The target is a toxin from a Flavobacteriaceae bacterium, possibly a single domain of it: MKLKLSQKTLYDLEAIYSYGEDKFGSKQSYEYLKSINEHFKIILENPNIGRNRNEIKIGLHSFPHRSHIIFYRVFKENNRIVSVLHGSRDYVNFLKK

The starting design is an 89-residue minibinder: DPLADLANLVEELLSKFNKKLIKRVRLYRDGDFYVLVIEFNKEDDDKKDDLEELLAKIVVDVGARAKRIKAKEATVTLDDDKVTIKIKV

Modelled complex:
Amino acid sequence: MKLKLSQKTLYDLEAIYSYGEDKFGSKQSYEYLKSINEHFKIILENPNIGRNRNEIKIGLHSFPHRSHIIFYRVFKENNRIVSVLHGSRDYVNFLKK
Amino acid sequence: DPLADLANLVEELLSKFNKKLIKRVRLYRDGDFYVLVIEFNKEDDDKKDDLEELLAKIVVDVGARAKRIKAKEATVTLDDDKVTIKIKV
Repeated sequence: MKLKLSQKTLYDLEAIYSYGEDKFGSKQSYEYLKSINEHFKIILENPNIGRNRNEIKIGLHSFPHRSHIIFYRVFKENNRIVSVLHGSRDYVNFLKK
Repeated sequence: DPLADLANLVEELLSKFNKKLIKRVRLYRDGDFYVLVIEFNKEDDDKKDDLEELLAKIVVDVGARAKRIKAKEATVTLDDDKVTIKIKV
């Protein structure tokens, strides 16, 4: 089973790390990133655990992780993490494209 | 140079982490993509936290590097015992 991290996700995770490093220091920011990666593995093992978000985009799922929301799609041989967005953002407009 | 950039990432990982975590590294060009494959040794319980930290650093560093070079495409694929990075510029 494979989990593919999109370019958008890579940029999101880098931004999350940089923000946390600036606010809380590198150790705490890194631990948060590790916890996100652990949730990616949970989604890989249980792709239906997230909420269906077809109202935003067909095939989209979401799963909350602390102050962020993980958005992903499920495919036959792999799952794709689409983005990781802060829960306070207006992600509906951003993701409808 | 994307190959040089990815080679630098590998050198950094090898300098910061226990080399026993990494079984094999392959870096090559496949058409328009620059591909880095890092295979991990089968972990035991004692090294699981170290592997998780290594994976987190790879994901963050690939994101930063792809952003810096303005990659047209960049993905990271996680498997049971390897990670595959693909970058197109």

The site has a strand and a helical face. The target's K2 to L5 form an exposed strand, which the binder's third strand pairs with through the backbones of V76 and L78, while A71 and A74 hydrogen-bond to the target's Q7. The binder's second helix lies across the target's L13, Y17 and L33, reaching Y11 and E14 at one end and Y30, K34 and K41 at the other. Below, residues numbered up to 45 are the target's, and all higher numbers are the binder's.

Every structure and binding outcome here comes from computation, and none has been measured. Each candidate is made from the working design, the best so far, and compared with it.

The first candidate carries K47->D, E52->A, A74->V and L78->I. K47 has no steady contact, E52 forms a salt bridge with the target's K41, A74 bonds to Q7, and L78 packs on L3 and L5. Edited this way, the binder is predicted to bind less strongly. V74 reaches L10 and Y11 but loses the backbone-to-backbone bond with Q7, I78 no longer packs on L3, and A52 has no salt bridge. The added nonpolar contact apparently cannot offset these losses.

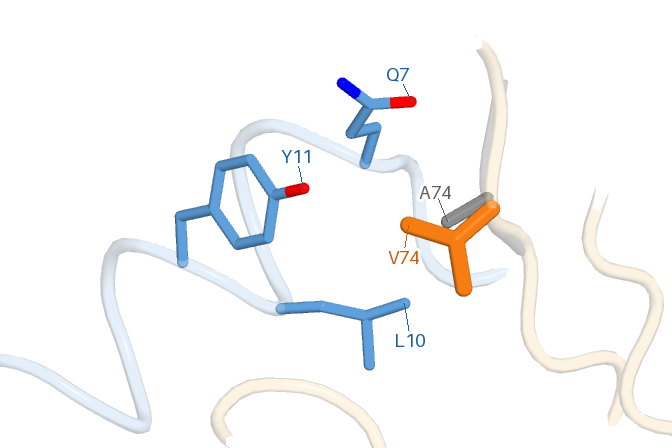
A74->V beside Q7, L10 and Y11, with the old side chain gray, the new one orange and the target's residues blue. Only one of the repeated predictions is pictured each time, with dashes for its possible hydrogen bonds; the discussion ignores those that don't recur across predictions.

Next come E52->K, L55->K, A56->G and D79->T. E52 and A56 rest on the target's K34, L55 grazes N37 and K41, and D79 touches K2. The computed verdict is a badly impaired binder. No reliable placement emerges, so there are no new contacts to read. Two added lysines near K34 and K41 could be repelled, and glycine may weaken the helix.

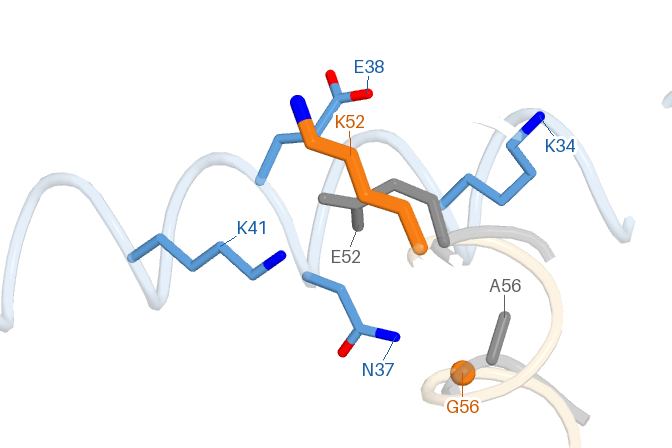
E52->K and A56->G, laid onto the working design's pose, with the target's K34, N37, E38 and K41.

K67->H is paired with D80->G. K67 lies on the target's Y11 and forms a salt bridge with E14, while D80 only brushes M1. The pair leaves the predicted hold much looser. H67 keeps Y11 but not the bridge, A74 loses its bonds to Q7, and V59 leaves L13. New contacts from A66, K72 and E73 suggest that the interface has resettled, and either swap could be responsible.

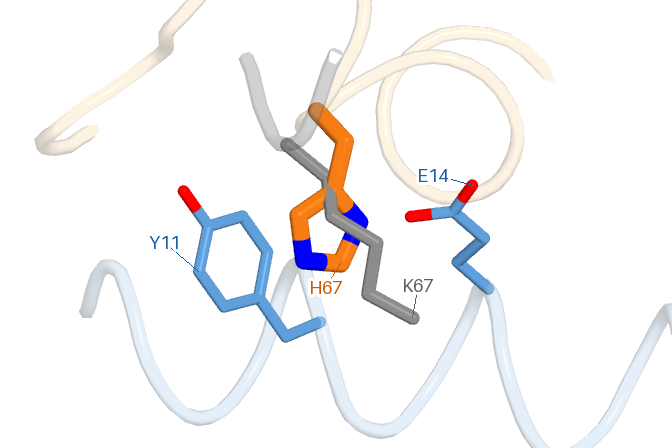
K67->H with the target's Y11 and E14.

A71->G and L78->F alter both ends of the binder's pairing strand, where A71 bonds to the target's Q7 and L78 covers L3 and L5. The prediction flags a large affinity loss. G71 loses its contact, although K72 picks up a bond to Q7. F78 keeps the backbone pairing but no longer packs on L3, and V60 comes off L33. A rigid ring may fit here less well than leucine, or glycine may loosen the loop.

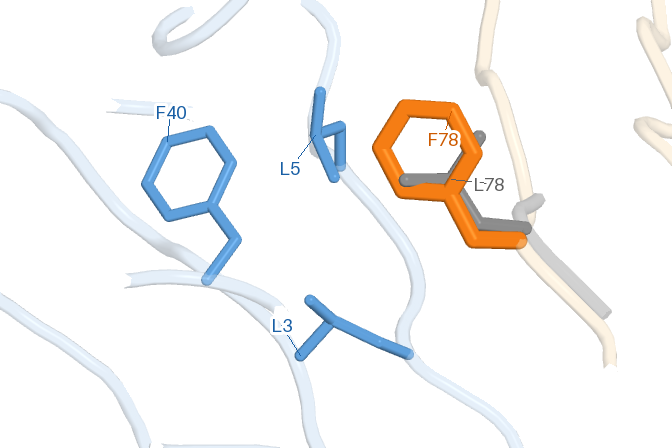
L78->F with the target's L3, L5 and F40.

Another candidate combines E52->D, A56->H, V76->E and D79->S. V76 pairs with the target's L5 and packs on L10, E52 touches K34 and K41, A56 touches K34, and D79 meets K2. With these swaps, binding is expected to be far weaker. The model finds no dependable pose. Placing a carboxylate against two leucines is a plausible cause, though V76->E is not tested alone.

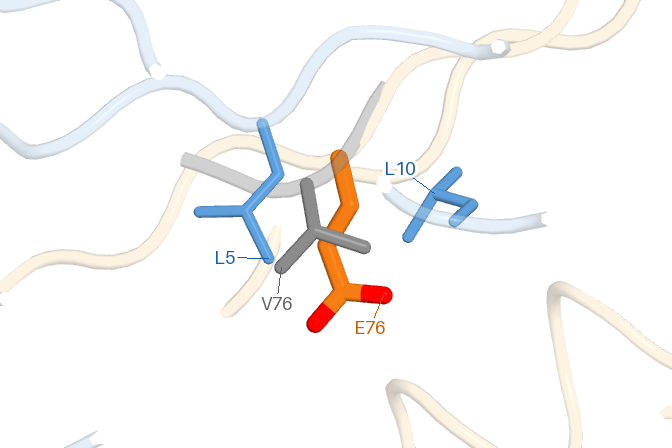
V76->E with the target's L5 and L10.

E52->I, A64->S, A71->M and V76->A replace residues that contact the target's K34 and K41, E14, Q7 and L10, respectively. The modelled verdict is severe impairment. I52 packs on K34 and E38, but S64 and M71 only skim the surface. A76 keeps its backbone bond while losing L10, which suggests that strand pairing needs the support of a well-fitted side chain.

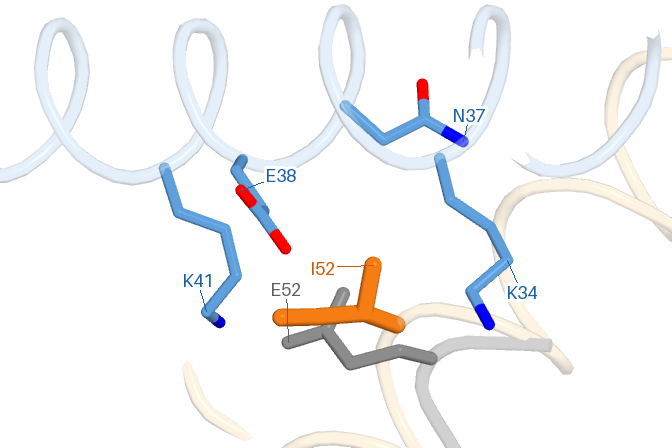
E52->I with the target's K34, N37, E38 and K41.

D49->P, E53->Y, A64->T and A66->I all fall on the binder's second helix. E53 packs on the target's Y30 and A64 on E14, while D49 grazes K34 and A66 grazes Y11. The predicted hold stays about as it was. Y53 spreads over Y30, E31 and K34 and hydrogen-bonds to E31, and I66 reaches L10 and Y11. T64 largely withdraws from E14, and P49 remains marginal. Gains and costs may cancel, since more contact brings no clear benefit.

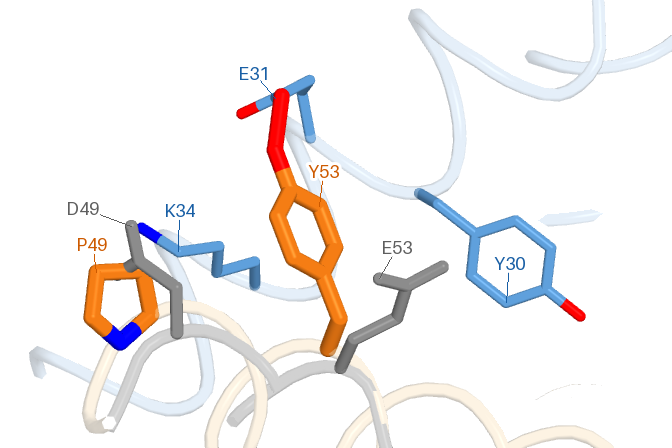
E53->Y and D49->P with the target's Y30, E31 and K34.

E53->Y returns, this time with E52->L. The two glutamates touch the target's Y30, K34 and K41, with E52 supplying the salt bridge. The model flags an affinity gain. L52 packs on K34, N37 and E38, and Y53 lies on E31 and K34 with a hydrogen bond to E31. Leucine and tyrosine probably cover the hydrocarbon stems of these polar residues well, and removing two acids may ease repulsion from E31 and E38. The credit belongs to the pair, and both swaps enter the working design.

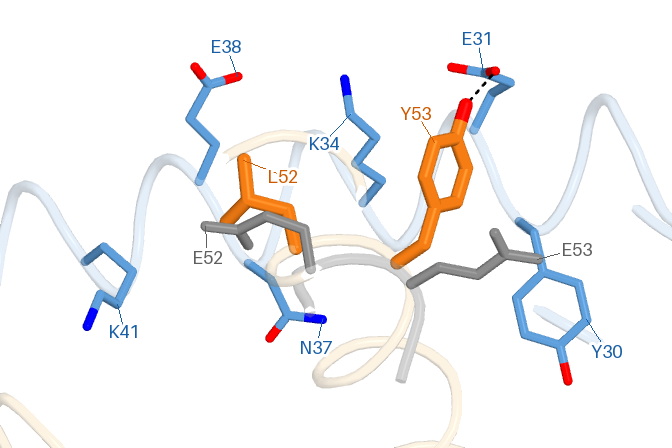
E52->L and E53->Y with the target's Y30, E31, K34, N37, E38 and K41.

K67->N comes with K72->L. K67 still contacts the target's Y11 and E14, and K72 sits at the fringe of Q7. So edited, the binder is predicted to bind much less strongly. N67 keeps Y11 but loses the salt bridge, and L72 remains peripheral. As with histidine, a shorter side chain at 67 may be the problem, although both swaps also remove positive charge.

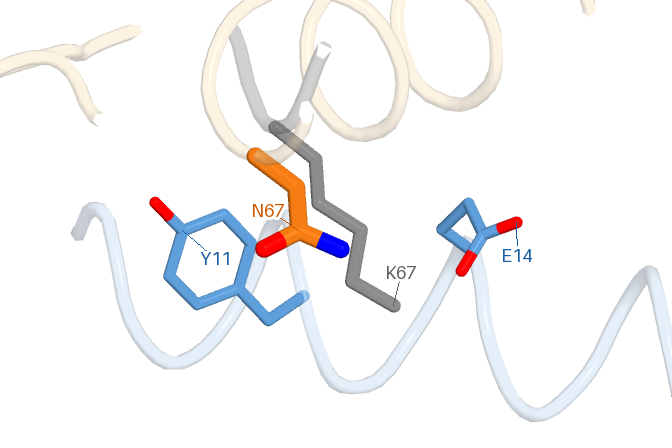
K67->N with the target's Y11 and E14.

The next set is K57->F, T75->S, D79->E and K86->E. The first three positions touch the target's Y30, K4 and K2, respectively, and K86 has no steady contact. The computed verdict is an improved binder. Each position keeps the same partners, and A66 now packs on Y11, so the contacts explain little. Phenylalanine may suit the Y30 ring, and a longer acid may suit K2, but neither is isolated. All four swaps are carried forward.

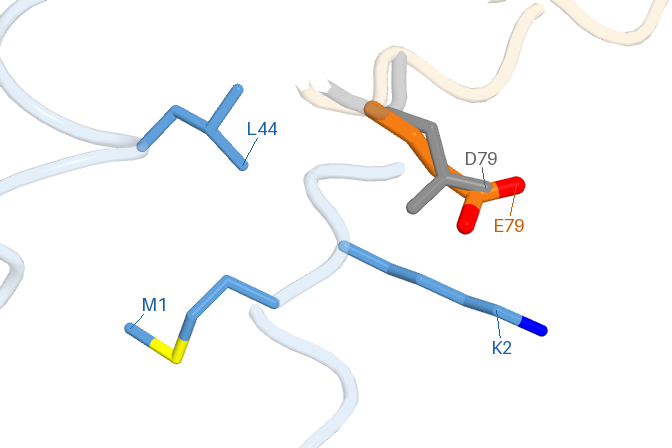
D79->E with the target's M1, K2 and L44.

L52->Q, F57->L, L78->N and E79->K follow. In the updated working design, L52 covers the target's K34, N37 and E38, F57 rests on Y30, L78 packs on L3, L5 and F40, and E79 meets K2. These swaps leave the modelled hold far looser. The binder adopts a different pose, with Q52 and K79 out of steady contact, L57 on L33 and N37, and N78 stripped of its strand pairing. Making two nonpolar contacts polar while putting a lysine beside K2 probably undermines the original placement.

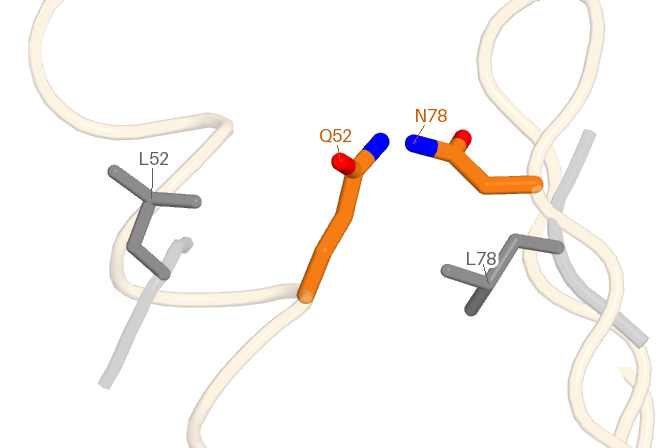
L78->N and L52->Q with the two binders superimposed and no target residue drawn.

V60->A, A64->M, A71->Q and D80->Y are tried together. V60 packs on the target's Y17 and L33, A64 now only brushes E14, A71 bonds to Q7, and the backbone of D80 bonds to K41. The prediction flags a loss of affinity. Y80 finds M1, L44 and E45, but A60 leaves Y17 and scarcely reaches L33, and M64 adds nothing. Q71 loses Q7, as does the backbone pairing of A74. New packing at the edge seems a poor trade for these more central contacts.

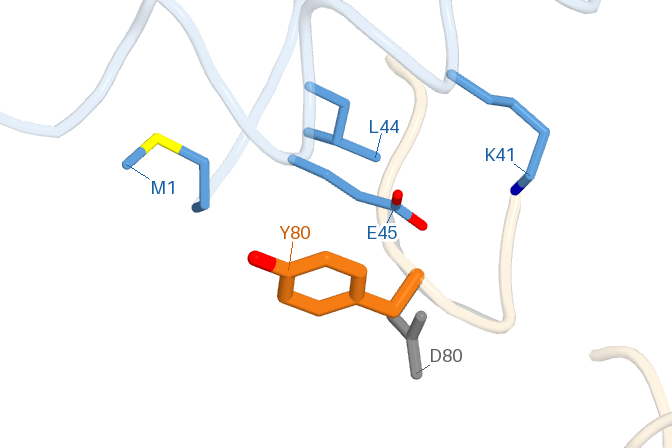
D80->Y with the target's M1, K41, L44 and E45.

A71->N and V76->W replace the loop residue bonded to the target's Q7 and the strand residue facing L5 and L10. With both in place, binding is expected to be much weaker. No trustworthy pose is found. Tryptophan may be too large for the space valine fills, although every candidate that changes A71 has also fared worse.

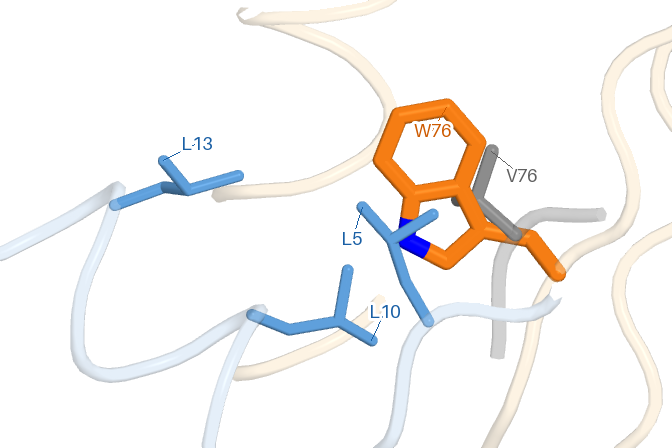
V76->W with the target's L5, L10 and L13.

A56->S is combined with K67->R. In the working design, A56 packs on the target's L33, and K67 lies on Y11 without its earlier salt bridge. The modelled verdict is an equivalent binder. S56 adds Y30 and hydrogen-bonds to N37 and the K34 backbone. R67 bonds to the Y11 backbone and restores the bridge to E14, while A66 loses Y11. The new polar bonds may only repay the cost of displacing water, and neither swap is kept.

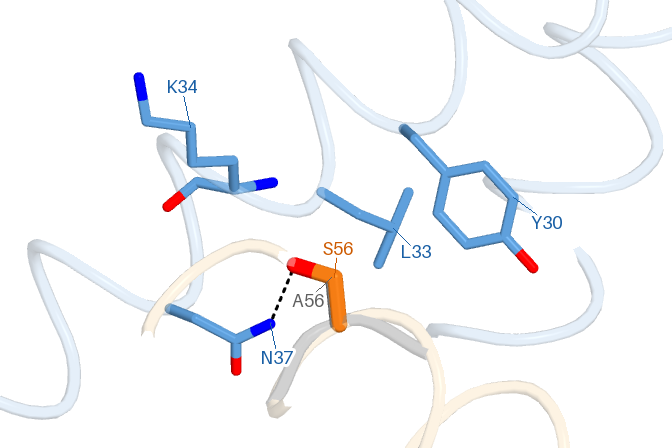
A56->S with the target's Y30, L33, K34 and N37.

A56->S appears again, now with V60->L. Both old residues touch the target's L33, and V60 also touches Y17. The predicted hold is essentially unchanged. L60 keeps both partners and S56 again bonds to N37, but L52 loses N37, F57 loses Y30 and L78 loses F40. The slightly larger side chains seem to fit at the price of some packing elsewhere.

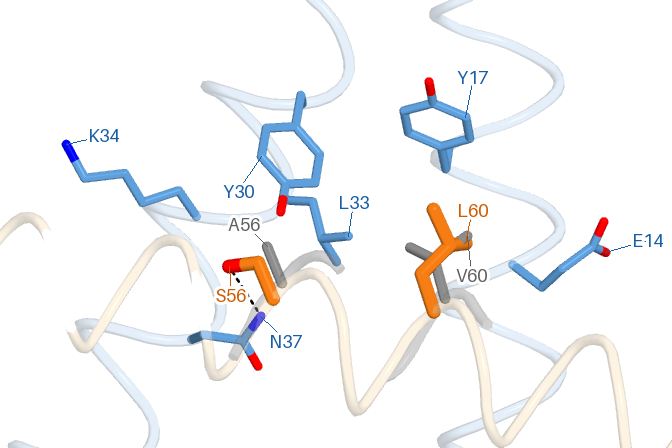
V60->L and A56->S with the target's E14, Y17, Y30, L33, K34 and N37.

K67->M and E73->R change a residue lying on the target's Y11 and one that grazes Q7. The model flags no real change in affinity. M67 keeps Y11, and R73 stays at the margin. Since methionine and arginine are both tolerated, whereas the histidine and asparagine candidates fare poorly, a long, flexible side chain may matter more than charge at 67. Companion swaps and the changed working design leave this uncertain.

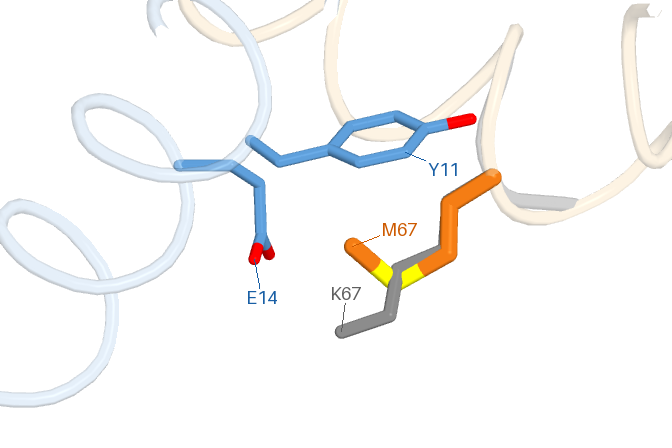
K67->M with the target's Y11 and E14.

L55->F, A56->R, G63->R and L78->M make up another candidate. L55 brushes the target's N37, A56 packs on L33, G63 sits close to L10, Y11 and E14, and L78 covers L3, L5 and F40. Edited this way, the binder is predicted to bind far less strongly. The pose shifts, with F55 on L33 and N37, R56 on Y17, and R63 on L10 and Y11 with a salt bridge to E14. M78 loses its packing on L3 and F40, and D49 loses a salt bridge to K34. The added bulk probably pushes the helix out of its seat.

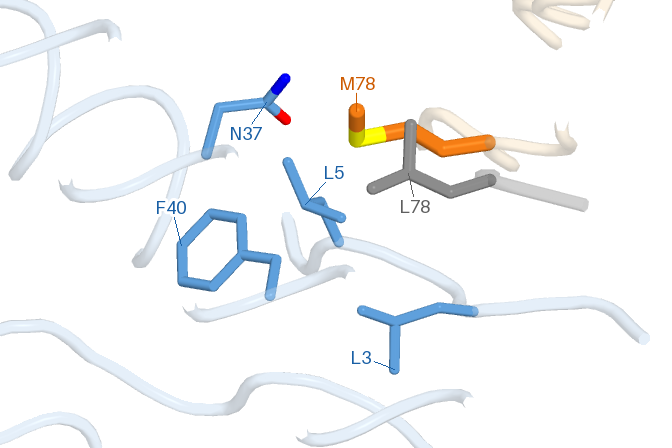
L78->M with the target's L3, L5, N37 and F40.

The best design overall carries E52->L, E53->Y, K57->F, T75->S, D79->E and K86->E. It has a confidently modelled interface and is predicted to bind more strongly than the start: DPLADLANLVEELLSKFNKKLIKRVRLYRDGDFYVLVIEFNKEDDDKKDDLLYLLAFIVVDVGARAKRIKAKEASVTLEDDKVTIEIKV

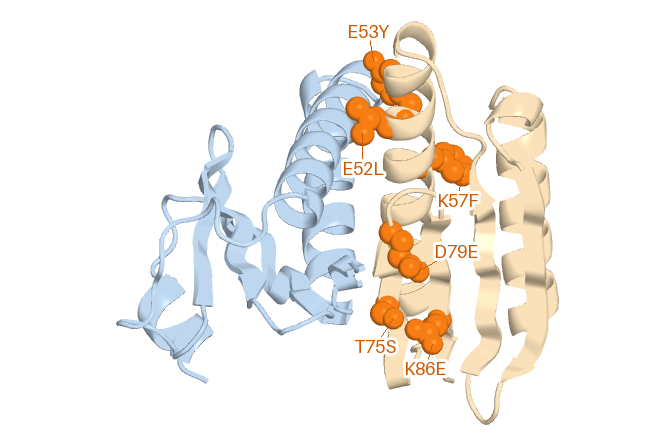
The final complex, with the target pale blue, the binder pale orange and the side chains that differ from the start as orange spheres.

For this target, the predictions favor a binder that pairs with the L3 to L5 strand and keeps its backbone bonds to Q7, with alanine at 71 and 74. They favor valine at 76 against the target's L10, and leucine at 78, the only residue tried there that packs on L3. On the binder's helix, they favor V59 against L5 and L13, valine or leucine at 60 against Y17 and L33, small residues at 56 and 63, and a long side chain at 67 over Y11. The predicted gains come with L52 and Y53 around the target's K34, and with the set that puts F57 on Y30 and E79 by K2.

The predictions disfavor charge or a large change of size at 76, polar replacements for the leucines at 52 and 78, bulk under the helix, and added lysines facing the target's K2, K34 or K41. Extra hydrogen bonds and salt bridges bring no reliable predicted gain. Because every candidate changes several residues, these preferences remain inferences from combinations.